# Nanobody mutations against an antirestriction protein

Target, an antirestriction protein from uncultured Hyphomonas sp. (possibly a single domain): METSIITKTRVQEAERLGFLPRQAGADYLRFESLVFHIMDKASPDYSGGYWDFCSLSNGGFFIAPASDDRFTMHWDLNYFEGEMSAEAAGIAVCLLVLGNLSFESANPQHMAEKFYALREFAADHAEASAIFGFID

Starting nanobody, numbered sequentially like the target: QVQLQESGGGLVQPGGSLRLSCAASGSLSEYNVMGWYRQAPGKQREPVAISVSNGIPLYAEPVKGRFTISRDNAQNKVYLQMNSLKPEDTAVYYCWLFDLDTLKNSWGQGTQVTVSS

A model of the two together, with the target as the first chain:
């Protein structure tokens, strides 16, 4: 049972520049590149665009397309097919990338901590079933 | 497993230029993310430049404006053009590939770049 509510805060424009290096550490370029590539591969509805950056009160973070659109998501490795909001899609892709970086990166423990912090937030998300289905 | 082989490293004076090349053993596709990392003595391996098949490449802040990554899928190669080289660019440079279909990383063996008077 969760003992506290995890809140999200959208990062303001003036604070975006340092956000990813601070959150993802030495591998922030790889994190950012893989998130965009995986989103592009996973969704025929994705055509690029602006992404919101969000911090979480438990120390986690995610990024997501700044869109009110819903995205059809496919992932061949686990045969996932489903629809998600932009936020849920962003969370799902970030979890996949952070999980990968927890095995091979400059600081695997840091990536694992970020993975679990975001996973904790995702567990209570309205679209948790889709998010966890995508990354299964 | 894709095998990667770097070439083009060497000794160069400050302000000089080098072009690194990385040859891949398998066919490259839009689902292969490629880039360059470097590792200076006593430091962690760090990303330098990451190519995107249909977008603007990503560069680490210290190399922006001086380094350019490019990719030739027909020849299964990725390049790093390094201009205005500085002593702090001295490192072993590694080619890196990530396969979006398998989620697996591949690394080359590295090529030494030394910037010194």
């Amino acid at each position: 049972m969760e003992t506290s509510i995890i809140t999200k805060t959208r990062v303001q424009e003036a604070e975006r520049l340092g956000f990813l290096p601070r959150q993802a550490g030495a591998d922030y370029l790889r994190f950012e590149s893989l998130v965009f590539h995986i989103m592009d591969k996973a969704s025929p509805d994705y055509s690029g665009g602006y992404w919101d950056f969000c911090s979480l009160s438990n120390g986690g973070f995610f990024i997501a397309p700044a869109s009110d659109d819903r995205f059809t998501m496919h992932w061949d490795l686990n045969y996932f097919e489903g629809e998600m909001s932009a936020e849920a899609a962003g969370i799902a892709v970030c979890l996949l990338v952070l999980g990968n970086l927890s095995f091979e990166s400059a600081n695997p423990q840091h990536m694992a901590e970020k993975f679990y912090a975001l996973r904790e937030f995702a567990a209570d998300h309205a679209e948790a079933s889709a998010i966890f289905g995508f990354i299964d | 497993q894709v095998q990667l082989q770097e070439s083009g490293g060497g000794l160069v004076q400050p302000g000089g230029s080098l072009r690194l090349s990385c040859a891949a053993s398998g066919s490259l596709s839009e689902y292969n993310v490629m880039g360059w990392y470097r590792q200076a003595p006593g430091k962690q391996r760090e990303p330098v430049a990451i190519s995107v098949s249909n977008g603007i490449p990503l560069y680490a802040e210290p190399v922006k404006g001086r380094f350019t990554i490019s990719r030739d899928n027909a020849q299964n190669k990725v390049y790093l053009q390094m201009n205005s080289l500085k002593p702090e660019d001295t490192a072993v440079y590694y080619c890196w590939l990530f396969d979006l279909d398998t989620l697996k990383n591949s690394w080359g063996q590295g090529t030494q770049v030394t910037v010194s008077s």

All structures and binding effects here are computed predictions, not laboratory measurements.

## p.Phe98Trp

Phe98, in the binder's CDR3, rests against target Leu34 and Asn100. Does p.Phe98Trp improve recognition of the target?

No, predicted recognition is far worse than at the start, with no reliable binding pose. The larger ring may fit poorly among its present neighbours.

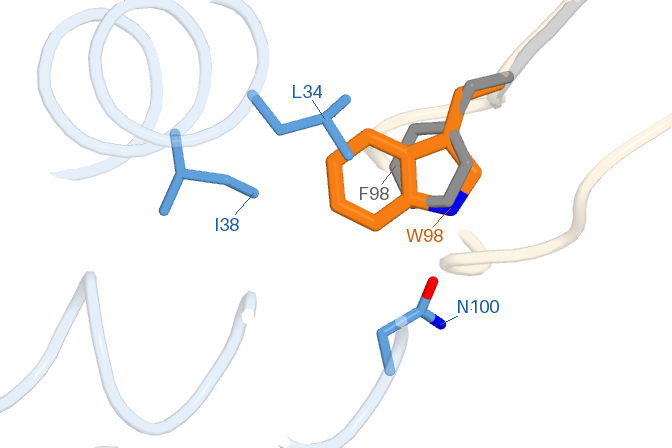
Mutation p.Phe98Trp near target Leu34, Ile38 and Asn100, with the old side chain gray, the new orange and target residues blue. Only one of the repeated predictions is pictured each time, with dashes for its possible hydrogen bonds; only those that persist from model to model count as bonds in the text.

## p.Val33Trp and p.Leu103Gln

CDR1's Val33 touches target His37. CDR3's Leu103 contacts target Trp75, Leu77 and Leu96, and its backbone hydrogen-bonds to target Asn100. Is p.Val33Trp with p.Leu103Gln a good idea for binding?

A bad idea; predicted binding drops sharply, and no convincing complex forms. Added bulk or polarity in a hydrophobic patch could be responsible.

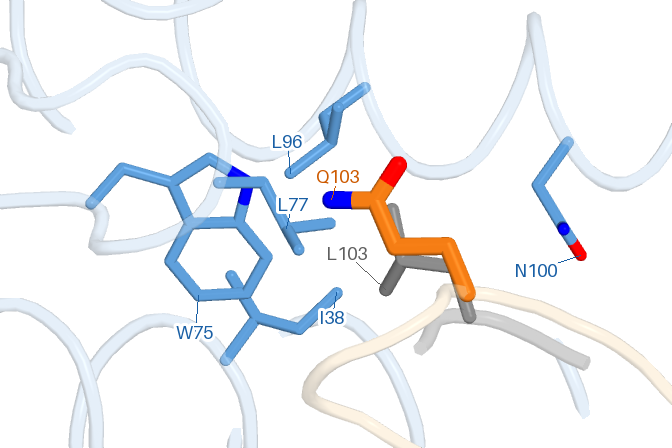
Mutation p.Leu103Gln near target Trp75, Leu77 and Leu96.

## p.Leu100Asn

CDR3's Leu100 lies against target His37, Ile38 and Lys41. Does p.Leu100Asn help or hurt?

It hurts predicted binding badly, leaving the pose uncertain. A polar amide probably cannot replace leucine's hydrophobic contact with this helix.

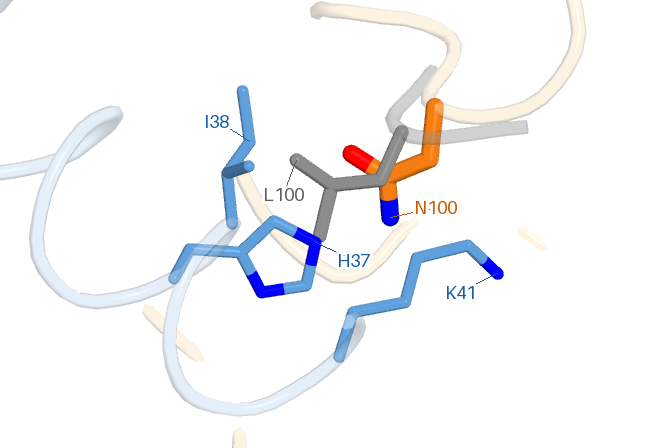
Mutation p.Leu100Asn beside target His37, Ile38 and Lys41.

## p.Phe98Leu

Does p.Phe98Leu, which removes the binder's ring from target Leu34 and Asn100, improve recognition?

No, modelled recognition worsens greatly, and no dependable pose emerges. Leucine may offer too little surface here.

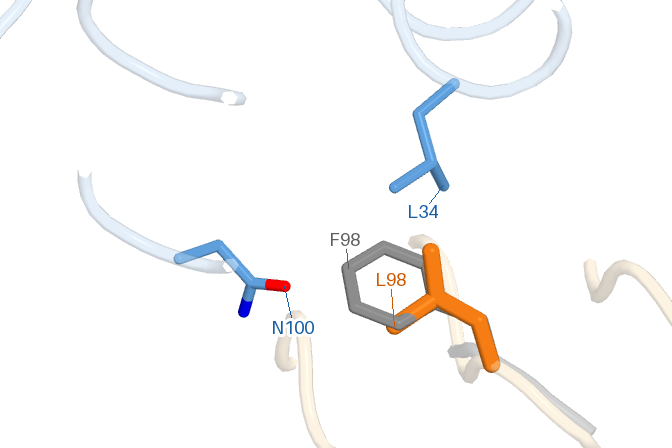
Mutation p.Phe98Leu beside target Leu34 and Asn100.

## p.Leu100Val

Is p.Leu100Val, shortening the binder side chain on target His37, Ile38 and Lys41, a good idea or a bad one?

A bad one; expected affinity falls. Valine keeps Ile38 and Lys41 but loses His37, probably for lack of reach. Binder Phe98 also loses contact with target Asn100.

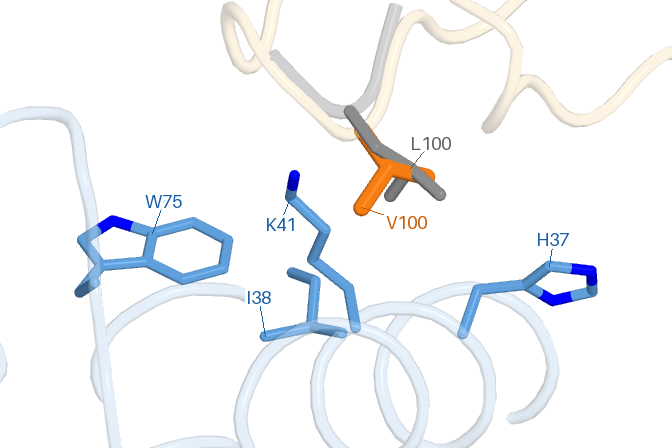
Mutation p.Leu100Val with target His37, Ile38, Lys41 and Trp75.

## p.Leu103Ile

Binder Leu103 nestles among target Trp75, Leu77 and Leu96. Does p.Leu103Ile help or hurt?

It hurts severely in the prediction, which yields no trustworthy pose. Isoleucine is similarly hydrophobic, so branching next to the backbone may be the problem.

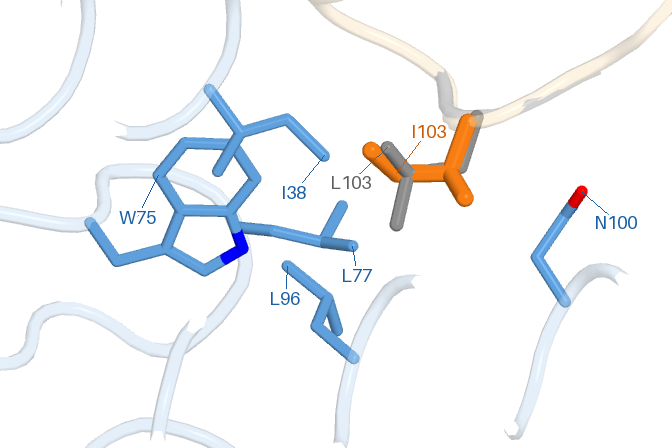
Mutation p.Leu103Ile among target Trp75, Leu77 and Leu96.

## p.Asp101Glu

CDR3's Asp101 forms a salt bridge with target Lys41. Does p.Asp101Glu confer better recognition?

No, computed recognition is much poorer, and the binder's placement becomes uncertain. The charge is unchanged, so the extra length may sit badly in this loop.

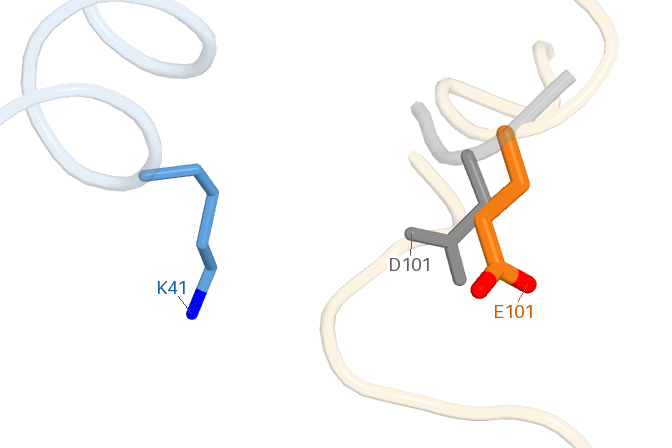
Mutation p.Asp101Glu near target Lys41.

## p.Leu103Met

What about p.Leu103Met, replacing the binder leucine on target Trp75, Leu77 and Leu96: good idea or bad?

Good idea; predicted affinity rises, and this mutant replaces the starting design as the running best. Methionine trades target Leu77 for Ile38 while keeping Trp75, Leu96 and the backbone hydrogen bond to Asn100. Its flexible, unbranched chain probably adapts better to the patch.

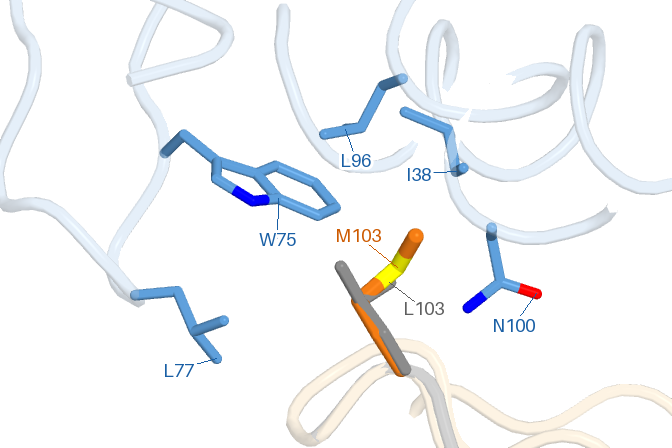
Mutation p.Leu103Met among target Ile38, Trp75, Leu77 and Leu96.

## p.Ser51Ala and p.Leu100Phe

CDR2's Ser51 grazes target His37, while binder Leu100 meets target His37, Ile38 and Lys41. Do p.Ser51Ala and p.Leu100Phe together help or hurt?

They hurt, with predicted binding far below the running best. Alanine makes no lasting contact, while phenylalanine keeps leucine's partners and adds target Leu34. Despite further gains in framework packing, the mutant loses; the contacts do not explain why, and neither mutation can be blamed alone.

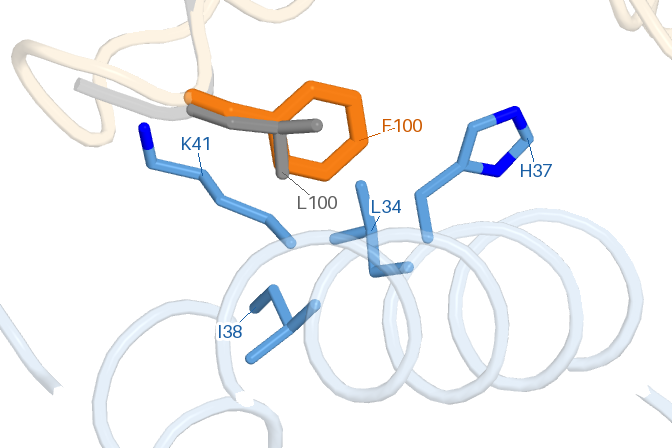
Mutation p.Leu100Phe with target Leu34, His37, Ile38 and Lys41.

## p.Val52Ile and p.Phe98Trp

CDR2's Val52 touches target His37, and binder Phe98 touches target Leu34 and Asn100. Does p.Val52Ile with p.Phe98Trp improve recognition?

Yes, predicted recognition improves, and both join p.Leu103Met in the running best. Isoleucine adds target Ser33. Tryptophan contacts target Leu34, His37 and Ile38 and hydrogen-bonds to Asn100. Elsewhere, binder Glu30 replaces Asp101 as the salt-bridge partner of target Lys41, and binder Leu100 loses target His37 and Ile38.

Since p.Phe98Trp alone fares badly, its effect seems to depend on binder Ile52, Met103 or both.

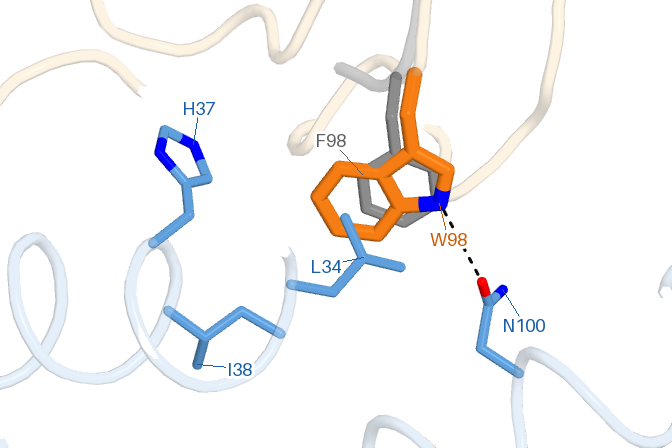
Mutation p.Phe98Trp with target Leu34, His37, Ile38 and Asn100.

## p.Tyr31Asp

CDR1's Tyr31 leans on target Lys41. Is p.Tyr31Asp a good or bad idea for binding?

Bad idea; modelled binding drops. Aspartate forms a salt bridge with Lys41, but binder Glu30 loses its own. The mutant seemingly gives up an aromatic ring merely to exchange one bridge for another.

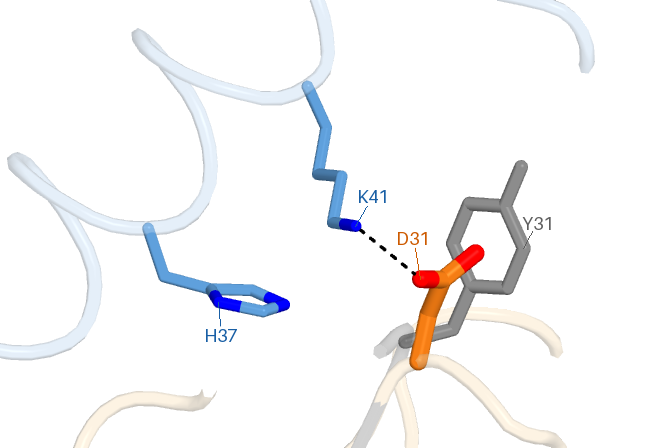
Mutation p.Tyr31Asp near target His37 and Lys41.

## p.Tyr31Asn

Does p.Tyr31Asn, swapping the binder's ring on target Lys41 for a neutral amide, help or hurt?

It hurts predicted binding greatly, and no credible pose remains. Asparagine probably suffers from having neither tyrosine's broad surface nor aspartate's charge.

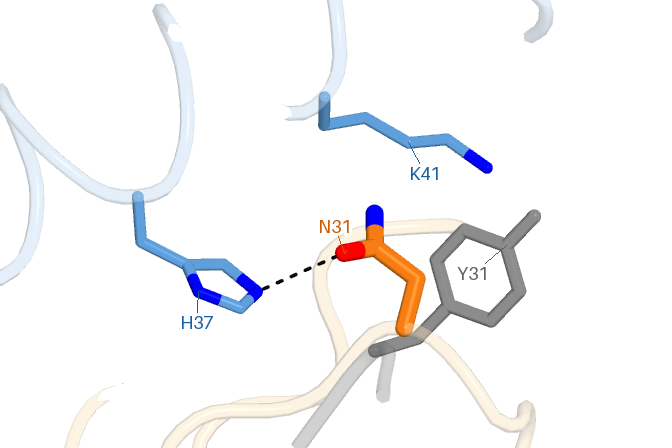
Mutation p.Tyr31Asn near target His37 and Lys41.

## p.Ile50Val and p.Asn54Asp

In CDR2, Ile50 contacts target Leu29, Arg30 and Ser33, while Asn54 brushes target Asp40. Does p.Ile50Val with p.Asn54Asp improve recognition?

No, computed recognition worsens markedly. Valine loses target Arg30, and the new aspartate puts negative charge beside Asp40. Lost packing and repulsion are both plausible causes, but this mutant cannot separate them.

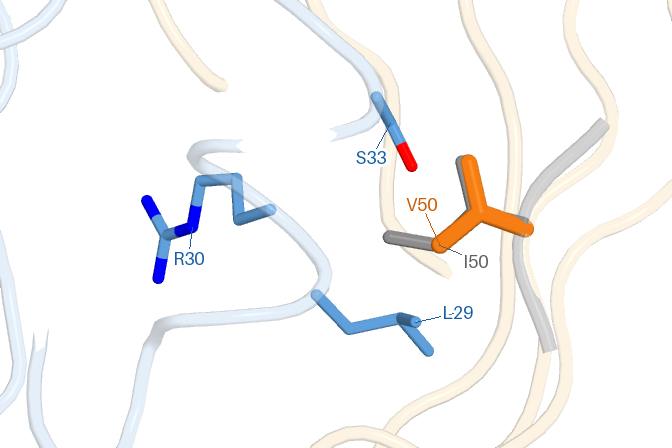
Mutation p.Ile50Val beside target Leu29, Arg30 and Ser33.

## p.Pro57Leu

CDR2's Pro57 has no persistent contact with the target. Is p.Pro57Leu a good idea or a bad one?

A good one; expected affinity rises, and the mutation joins the running best. Leucine makes no consistent contact either, but binder Ser53 gains hydrogen bonds to target His37 and Asp40 while losing one to Lys41. Removing proline may let the loop settle differently.

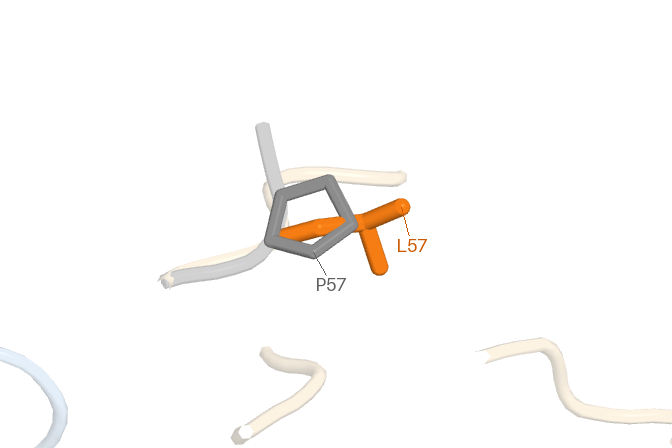
Mutation p.Pro57Leu, with no target residue near enough to draw.

## p.Glu30Tyr

CDR1's Glu30 lies against target Lys41 and forms a salt bridge with it. Does p.Glu30Tyr help or hurt?

It hurts modelled binding heavily, leaving the pose unresolved. Losing the charge pair is the likely cause.

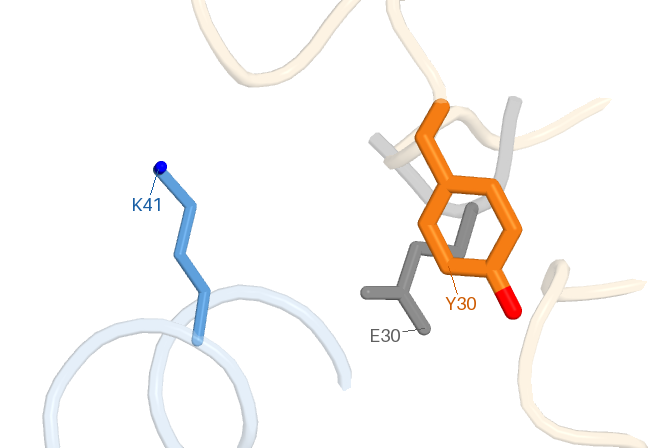
Mutation p.Glu30Tyr near target Lys41.

## p.Asn54Leu

In the running best, binder Asn54 hydrogen-bonds to target Asp40. Does p.Asn54Leu confer improved recognition?

No, predicted recognition worsens. Leucine touches Asp40 but cannot replace the hydrogen bond, probably making it a poorer neighbour for a carboxylate.

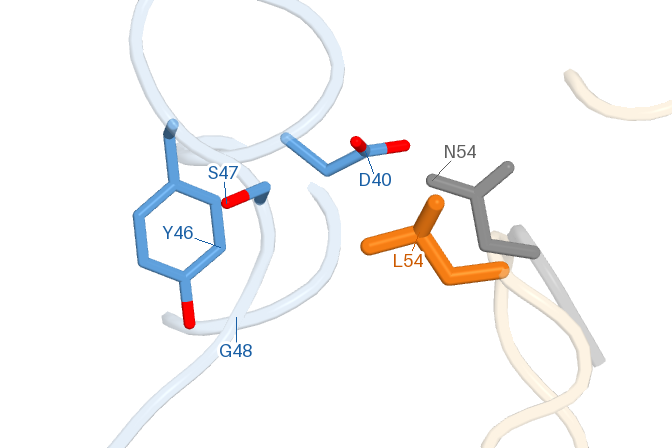
Mutation p.Asn54Leu near target Asp40, Tyr46, Ser47 and Gly48.

## What does this target want from a binder?

The best design overall carries p.Val52Ile, p.Pro57Leu, p.Phe98Trp and p.Leu103Met. It is predicted to bind far better than the start, with a confidently modelled interface.

Its sequence: QVQLQESGGGLVQPGGSLRLSCAASGSLSEYNVMGWYRQAPGKQREPVAISISNGILLYAEPVKGRFTISRDNAQNKVYLQMNSLKPEDTAVYYCWLWDLDTMKNSWGQGTQVTVSS

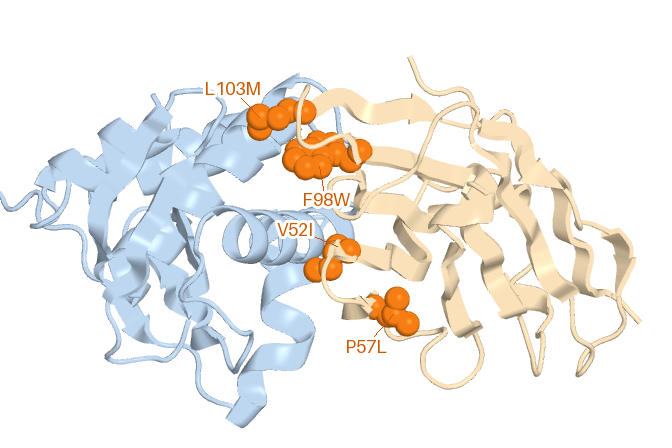
The final complex, with the target pale blue, the binder pale orange and the mutated side chains as orange spheres.

The predictions favor hydrophobic coverage of the target helix from Leu29 to Lys41, supplied by binder Val33, Ile50, Ile52, Leu58, Trp98 and Leu100. Binder position 98 prefers an aromatic ring, with tryptophan favored only alongside Ile52 and Met103. At binder position 103, flexible methionine best suits the patch around target Leu96.

They also favor polar partners for the target's charges: acidic Glu30 and aromatic Tyr31 beside target Lys41, and hydrogen-bonding Ser53 and Asn54 beside target Asp40. Leucine at binder position 57 appears to help indirectly. Framework Tyr37 hydrogen-bonds to target Asp27 and Arg30, and framework Trp107 to target Glu104, though neither is tested by mutation.

In the binder, the predictions argue against shorter or polar side chains at 31 and 100, leucine at 54 or 98, isoleucine at 103, lengthening Asp101 and removing Glu30's charge.